The starting design was a 64-residue minibinder set against a DNA G:T-mismatch repair endonuclease from Pseudomonadota, whose sequence here may cover only one domain.

Target: MATKGVLRDRARGMRKQPSQAERALWDSLRANKLGAKFRRQHPVAPYIADFACVEARLIVEIDGRSHDNAEQVHYDEARTKALAESGWRVLRVRDDDVLAAPQTVIAKITQALHP

Starting binder: SLEDLLKKTANDYGIIFYPENFDNFEELAEYARALIEKMKANAKTKESKKTEKRYTKEILGYIQ

Predicted starting complex, target first:
Amino acid sequence: MATKGVLRDRARGMRKQPSQAERALWDSLRANKLGAKFRRQHPVAPYIADFACVEARLIVEIDGRSHDNAEQVHYDEARTKALAESGWRVLRVRDDDVLAAPQTVIAKITQALHP
Amino acid sequence: SLEDLLKKTANDYGIIFYPENFDNFEELAEYARALIEKMKANAKTKESKKTEKRYTKEILGYIQ
Repeated sequence: MATKGVLRDRARGMRKQPSQAERALWDSLRANKLGAKFRRQHPVAPYIADFACVEARLIVEIDGRSHDNAEQVHYDEARTKALAESGWRVLRVRDDDVLAAPQTVIAKITQALHP
Repeated sequence: SLEDLLKKTANDYGIIFYPENFDNFEELAEYARALIEKMKANAKTKESKKTEKRYTKEILGYIQ
């Protein structure tokens, strides 16, 4: 029988774990590497931002799921609108671009920090 | 501590708590206020509202 600690760890492991793309992008964003402080998993009600720069009011979201169905497109549009009403700008980047073309992603984020 | 409380609260809402996000108490307090806003926005049932109010009261005790 698994110990309580192992069972608790498994329950927490079903929450959210960072993807390979999220970890790779964090390596580029952490420690003010782009001249701005980013935070992972930052709450912006009612949502959780993948990455947020509070000073610039910029959210960076990694888009790795299929977003071709109407339900997902509608959700993404509503999310962006609600965040904009709270003063946040949302930059979406593809997970495959983060992994295969990280300099392009970094250039987009840098440009968004200084519009 | 506020950090321990925020970690526990965030985990209950499915959020991974990253202590490296915060350099000082003021940033932690800013996060705490944002987490309270998320909890309030997500509280739909009597049970979730009760849980939210308990966490909010505990958090405000550290930052007020």

All structures and binding outcomes were computed, and none was measured.

The binder met the target through a loop and its second helix. In the loop, Ile15 rested on target Ile48, Ile16 on Lys16 and Gln17, and Tyr18 on Arg40 and Gln41. Binder Asn21 lay along target Lys37, Arg39 and Arg40. Four acidic binder residues formed salt bridges: Glu20 with Arg40, Asp23 and Glu27 with Lys37, and Glu30 with Arg39. Along the second helix, Tyr31, Ala34, Lys38 and Ala41 covered the target surface around Pro43 and Pro46. Each step made one mutation in the parent, meaning the best design up to that point.

The first step was Glu20Arg, in the binder's loop, and the variant was predicted to bind far more weakly than the parent. Glu20 had formed a salt bridge with target Arg40, whereas the arginine variant could not be placed on the target with confidence. A long, positive side chain was probably unwelcome facing Arg40, with Lys37 and Arg39 adding more positive charge nearby. The parent was kept.

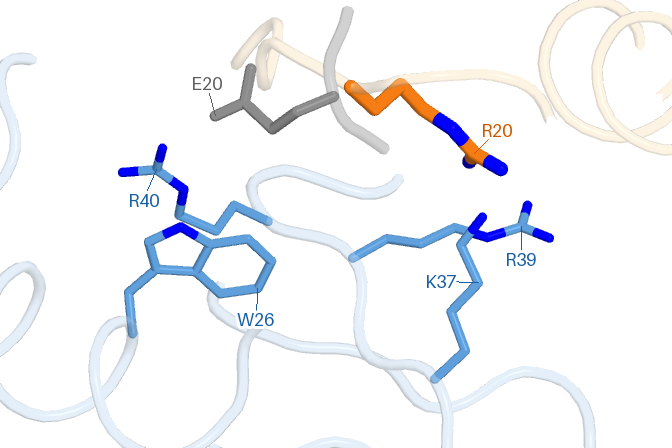
Glu20Arg laid onto the earlier pose near target Trp26, Lys37, Arg39 and Arg40, with the old side chain gray, the new one orange and target residues blue. Dashes in these pictures mark polar contacts in a single prediction; a bond that most other predictions lack is treated as absent in the text.

Ile16Glu, earlier in the same loop, was evaluated next, and the computed verdict was inconsequential. The isoleucine had rested on target Lys16 and Gln17, while the glutamate only grazed Arg15 and Gln41. The binder shifted on the target, and its Lys38 traded packing on Ala45 for packing on Pro46. The new acid found no salt bridge, and the mutation was set aside.

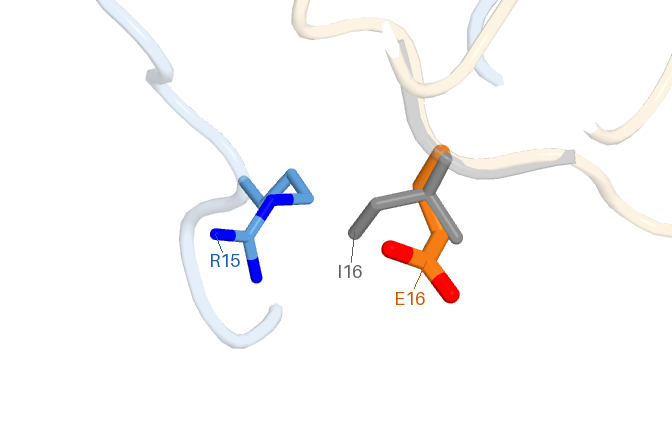
Ile16Glu near target Arg15, with the old binder laid onto the new pose.

Bearing the Asn21Asp mutation in its loop, the binder was predicted to hold the target more strongly. Asn21 had made a backbone hydrogen bond to target Lys37, packed against Arg39 and hydrogen-bonded to the backbone of Arg40. Aspartate retained the Lys37 bond and gave up the other two contacts in this model, but it packed against Trp26 and Arg40 and formed a salt bridge with Arg40. The two side chains are nearly the same size, so the gain plausibly came from bringing a negative charge to this basic patch. The variant became the parent.

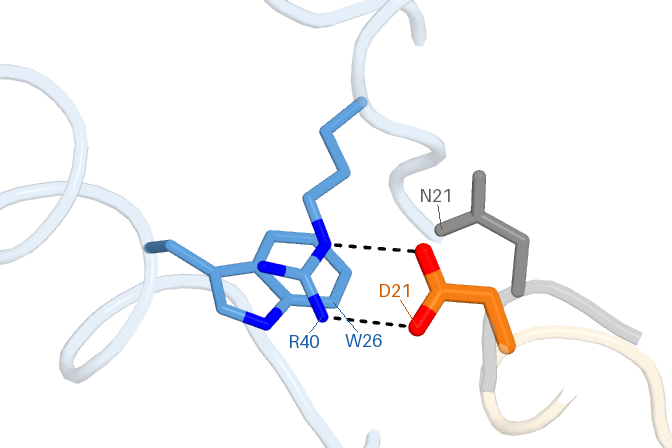
Asn21Asp with target Trp26 and Arg40, the old binder laid onto the new pose.

Once Ile16Leu was made, the modelled interaction was severely undermined. Leucine still touched target Lys16 but exchanged Gln17 for Pro18 and Gln41, and neighbouring binder Ile15 lost a contact with Gln41. Moving the side-chain branch away from the backbone may have altered how the loop sat. Glutamate also lacks isoleucine's branching and had been tolerated, however, so neither that idea nor the contacts accounted for so large a drop. Ile16 stayed.

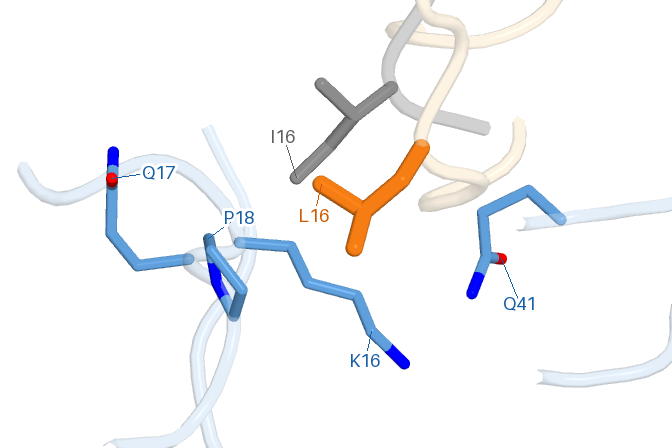
Ile16Leu with target Lys16, Gln17, Pro18 and Gln41.

Taken alone, Lys38Phe in the second helix was expected to bind more tightly than the parent. The lysine had lain across target Pro43, Ala45 and Ile48 and hydrogen-bonded to the backbone of Pro46. Phenylalanine packed against Val6, Pro43, Pro46, Tyr47 and Ile48, a largely nonpolar group that probably suited an uncharged, hydrophobic side chain better than a charged one.

Elsewhere on the binder, Asn42 now hydrogen-bonded to the Pro46 backbone, Asp21 bonded to the Arg40 backbone and Phe22 packed against Arg39. Ile15 lost its Gln41 contact here too, which argued against blaming that loss for the previous result. The design with Asp21 and Phe38 became the parent.

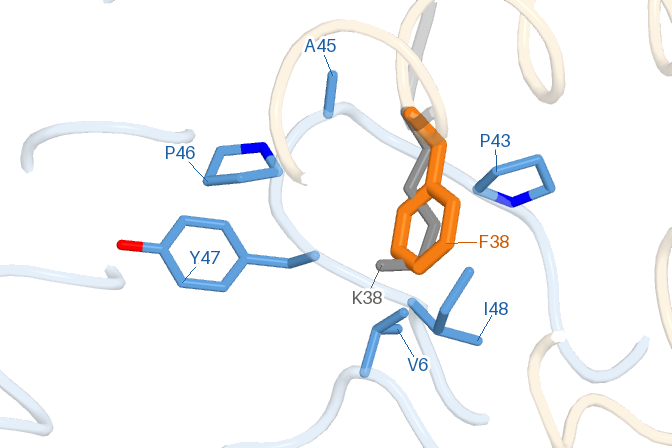
Lys38Phe among target Val6, Pro43, Ala45, Pro46, Tyr47 and Ile48.

The Phe38Met variant was predicted to show binding on par with the parent. Methionine kept target Pro43, Pro46 and Ile48 and added Ala45, but no longer reached Val6 or Tyr47. A flexible hydrophobic chain thus seemed to serve as well as a ring, suggesting that the earlier gain owed more to nonpolar character than to aromaticity. Phe38 was retained.

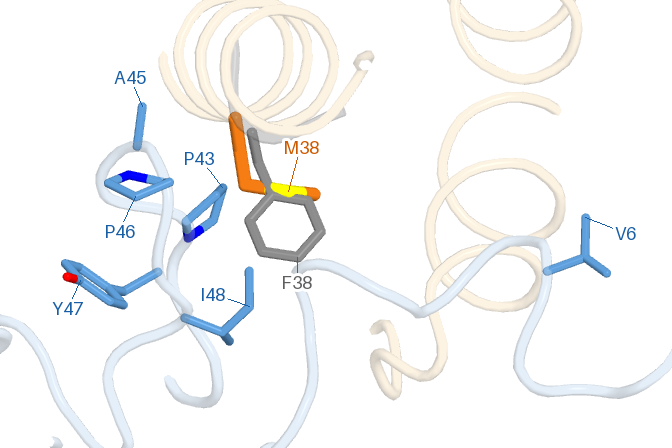
Phe38Met among target Val6, Pro43, Ala45, Pro46, Tyr47 and Ile48.

For Asp23Gln, back in the loop, the calculation returned a neutral verdict. The salt bridge to target Lys37 disappeared, and glutamine found no lasting partner. Binder Asp21 swapped its hydrogen bond to the Arg40 backbone for packing on that residue, and Phe22 left Arg39. The bridge appeared dispensable, perhaps because binder Glu27 also paired with Lys37. The parent stood.

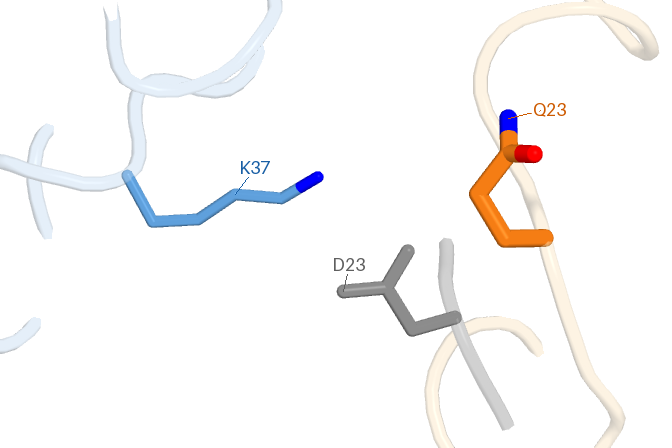
Asp23Gln beside target Lys37.

With Tyr13Asn in its first helix, the binder bound with essentially unchanged computed strength. Tyrosine had only brushed target Val6, and the smaller, polar asparagine made no persistent contact. The ring had apparently contributed little at this edge of the interface. The mutation was not carried forward.

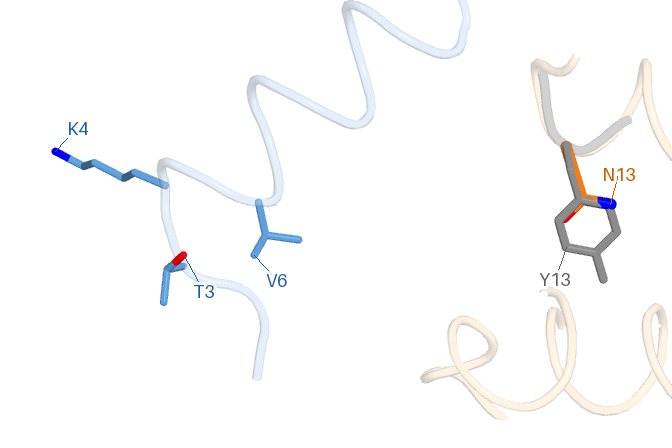
Tyr13Asn near target Thr3, Lys4 and Val6.

After Tyr18Phe, the predicted interaction was preserved as in the parent. Both rings packed against target Arg40 and Gln41 from the binder's loop, so the hydroxyl seemed unnecessary. Binder Ile16 gained packing and a backbone hydrogen bond with Gln41, but these brought no clear benefit, and Tyr18 remained.

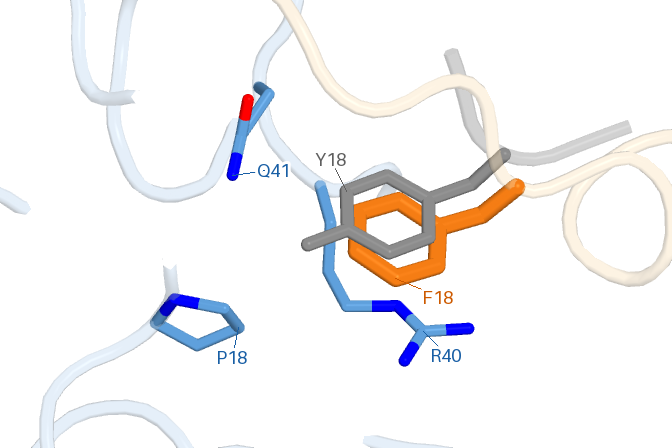
Tyr18Phe with target Pro18, Arg40 and Gln41.

On its own, Ile15Met looked likely in the model to bind as tightly as the parent. Methionine rested on target Ile48 just as isoleucine had, and binder Ile16 again picked up a backbone hydrogen bond to Gln41. Either a branched or a straight hydrophobic chain could evidently supply this loop contact. The parent was unchanged.

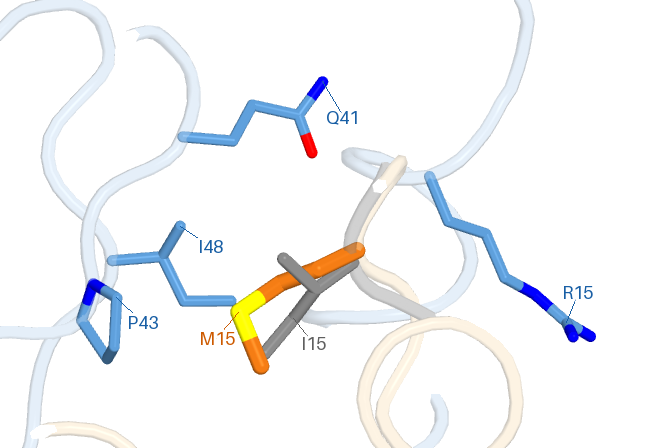
Ile15Met with target Arg15, Gln41, Pro43 and Ile48.

The Glu37Asp variant, altered in the second helix, was expected to match the parent in binding. Both acids made only glancing contact with target Ala45. Shortening a side chain that had no charged partner on the target presumably left little to gain or lose, and Glu37 was kept.

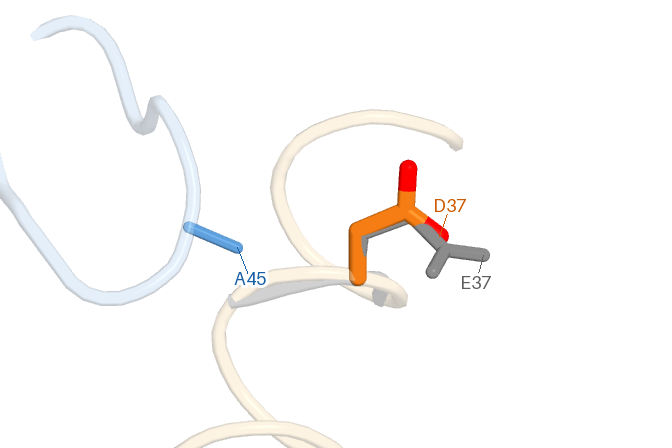
Glu37Asp beside target Ala45.

Asp23Glu was assessed next, and its predicted effect was negligible. The longer acid maintained the salt bridge with target Lys37, although binder Phe22 came away from Arg39. Together with the glutamine result, this suggested that loop position 23 was particular about neither length nor charge among the residues tried. Asp23 stayed.

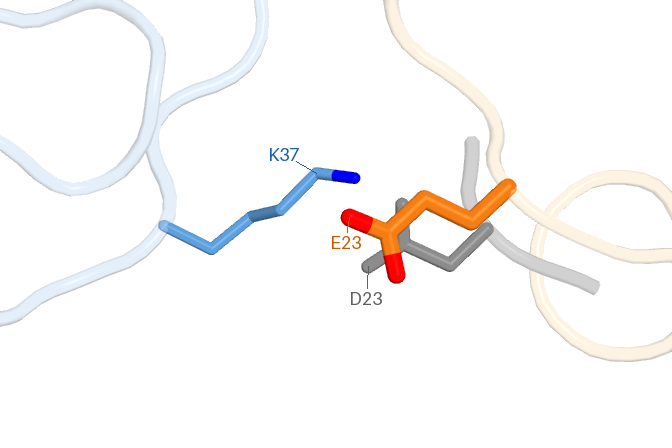
Asp23Glu beside target Lys37.

Carrying Tyr31Thr in its second helix, the binder was computed to hold the target about as well as before. Tyrosine had packed against target Pro43, whereas the much smaller threonine hydrogen-bonded to Arg39. The pose shifted, and the binder lost both the Asp21 bond to the Arg40 backbone and the Phe22 packing on Arg39. The new polar contact may have offset those losses, though the shift made the trade hard to interpret. The mutation was not adopted.

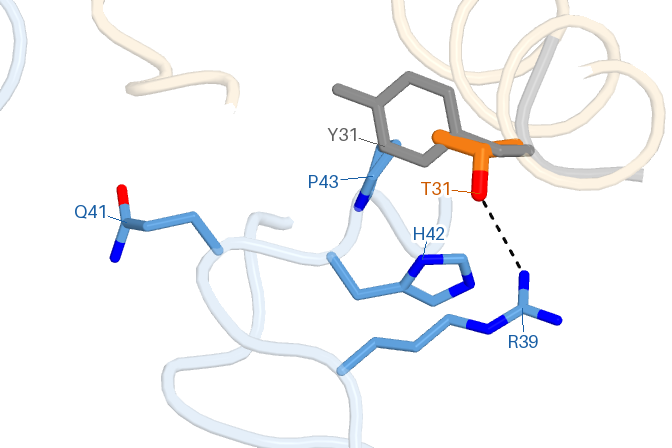
Tyr31Thr with target Arg39, Gln41, His42 and Pro43.

When Tyr13Ala was made, the modelled interaction held at the parent's level. The binder moved somewhat, and a faint contact with target Val6 gave way to an equally faint one with Arg8. As with asparagine, removing the ring carried no evident cost, consistent with a peripheral position. Tyr13 was left in place.

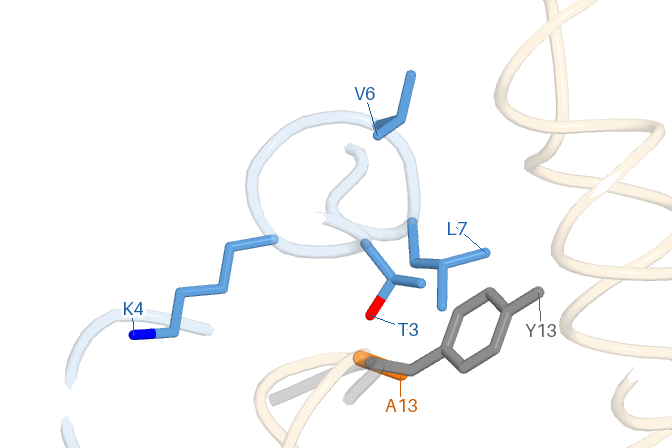
Tyr13Ala near target Thr3, Lys4, Val6 and Leu7, with the old binder laid onto the new pose.

By itself, Asp21Glu was predicted to bind about as tightly as the parent. Glutamate preserved the packing on target Trp26, the backbone bond to Lys37, and both the hydrogen bond and the salt bridge with Arg40, though it no longer packed on Arg39. Binder Glu27 gained a salt bridge with Arg39, while Ile16 lost hold of Lys16 and Gln17. That both acids served supported the idea that charge mattered more than length at position 21. Asp21 was retained.

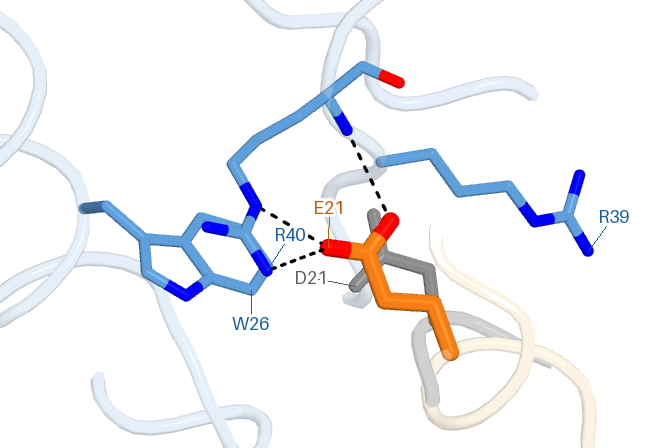
Asp21Glu with target Trp26, Arg39 and Arg40.

The Asn11Trp variant, changed in the first helix, showed computed binding comparable to the parent's. Asparagine had made no consistent contact, while tryptophan reached target Arg12 and Arg15, and binder Ile16 slipped off Gln17. An indole ring can lie favorably against arginine, but widening the interface in this direction gave no net gain. The variant was set aside.

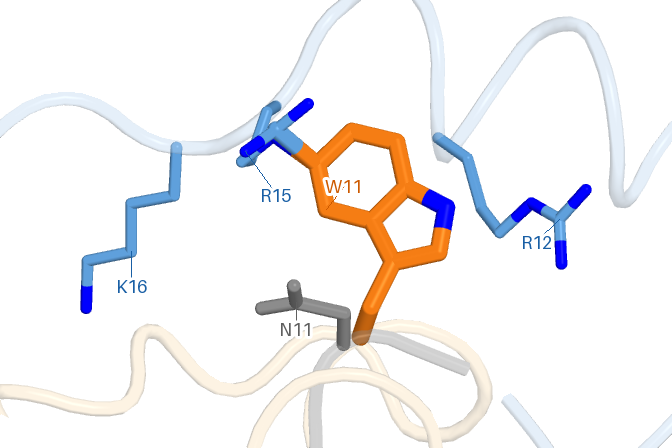
Asn11Trp with target Arg12, Arg15 and Lys16.

Phe38Tyr was then evaluated, and the prediction was of no real change. Tyrosine packed against target Pro43, Pro46, Tyr47 and Ile48, losing only Val6. The patch seemed to tolerate a hydroxyl on an otherwise nonpolar ring, and methionine had likewise managed without Val6. The parent kept Phe38.

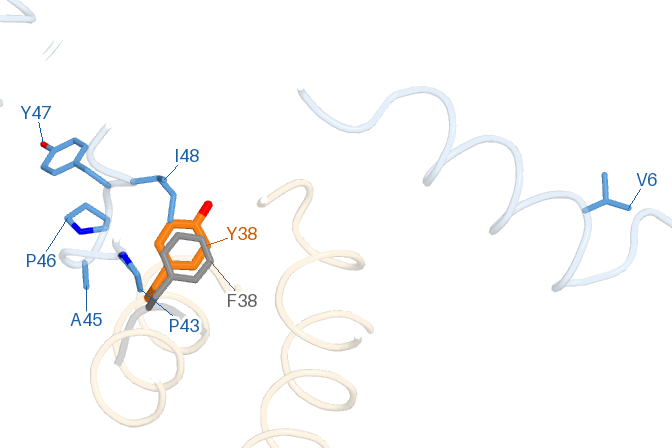
Phe38Tyr among target Val6, Pro43, Ala45, Pro46, Tyr47 and Ile48.

Bearing Glu20Gln, the binder was expected to bind with about the same strength. The salt bridge to target Arg40 dwindled to a slight touch, the Asp21 bond to the Arg40 backbone was lost, and binder Phe22 left Arg39. Since a neutral residue was tolerated, the large drop with arginine in the first step probably reflected its positive charge or bulk more than the missing bridge. That earlier parent had lacked Asp21, though, which may here have compensated by pairing with Arg40 itself. Glu20 was kept.

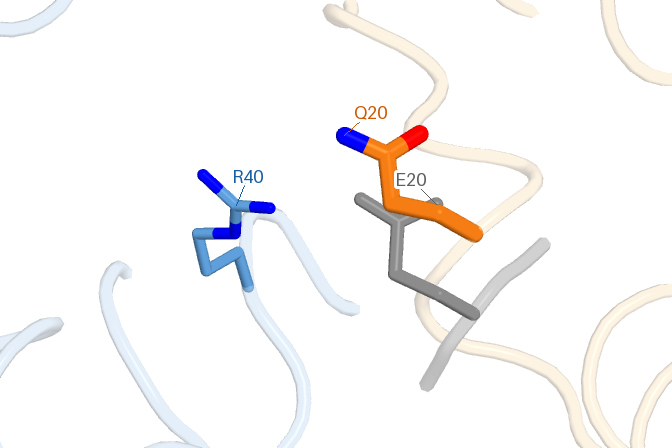
Glu20Gln beside target Arg40.

The best design overall was the starting binder with Asn21Asp and Lys38Phe. It was predicted to bind far better than the start, and its interface was modelled with confidence.

Final binder: SLEDLLKKTANDYGIIFYPEDFDNFEELAEYARALIEFMKANAKTKESKKTEKRYTKEILGYIQ

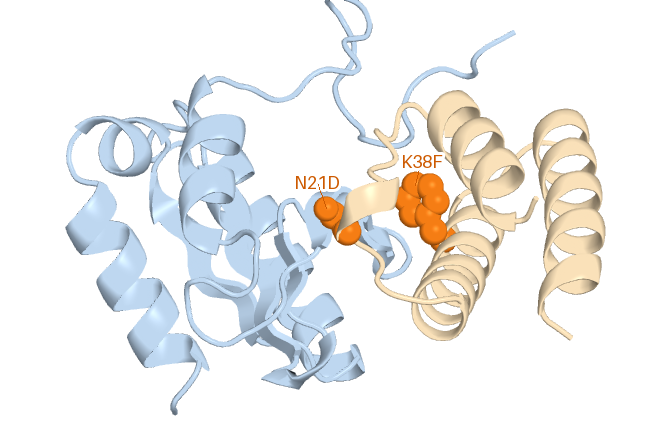
The whole final complex, with the target pale blue, the binder pale orange and the side chains that differ from the start as orange spheres.

The predictions favored a binder that answered two surfaces of this target. At the basic patch of Lys37, Arg39 and Arg40, they favored an acid at binder position 21, either aspartate or glutamate, pairing with Arg40 and lying against Trp26. Glu20, Asp23, Glu27 and Glu30 supplied further salt bridges, although the first two could each be neutralized without clear cost and the others were not varied. At the nonpolar patch of Pro43, Pro46, Tyr47 and Ile48, the predictions preferred a large, uncharged side chain at binder position 38, with phenylalanine, methionine and tyrosine about equal.

Supporting contacts came from isoleucine or methionine at binder position 15, against target Ile48, and from either aromatic ring tried at position 18, against Arg40 and Gln41. The mutations at binder positions 11, 13, 31 and 37 made little computed difference. The choices to avoid, by these predictions, were arginine at position 20, lysine at position 38 and leucine at position 16, where a seemingly conservative swap was among the most damaging.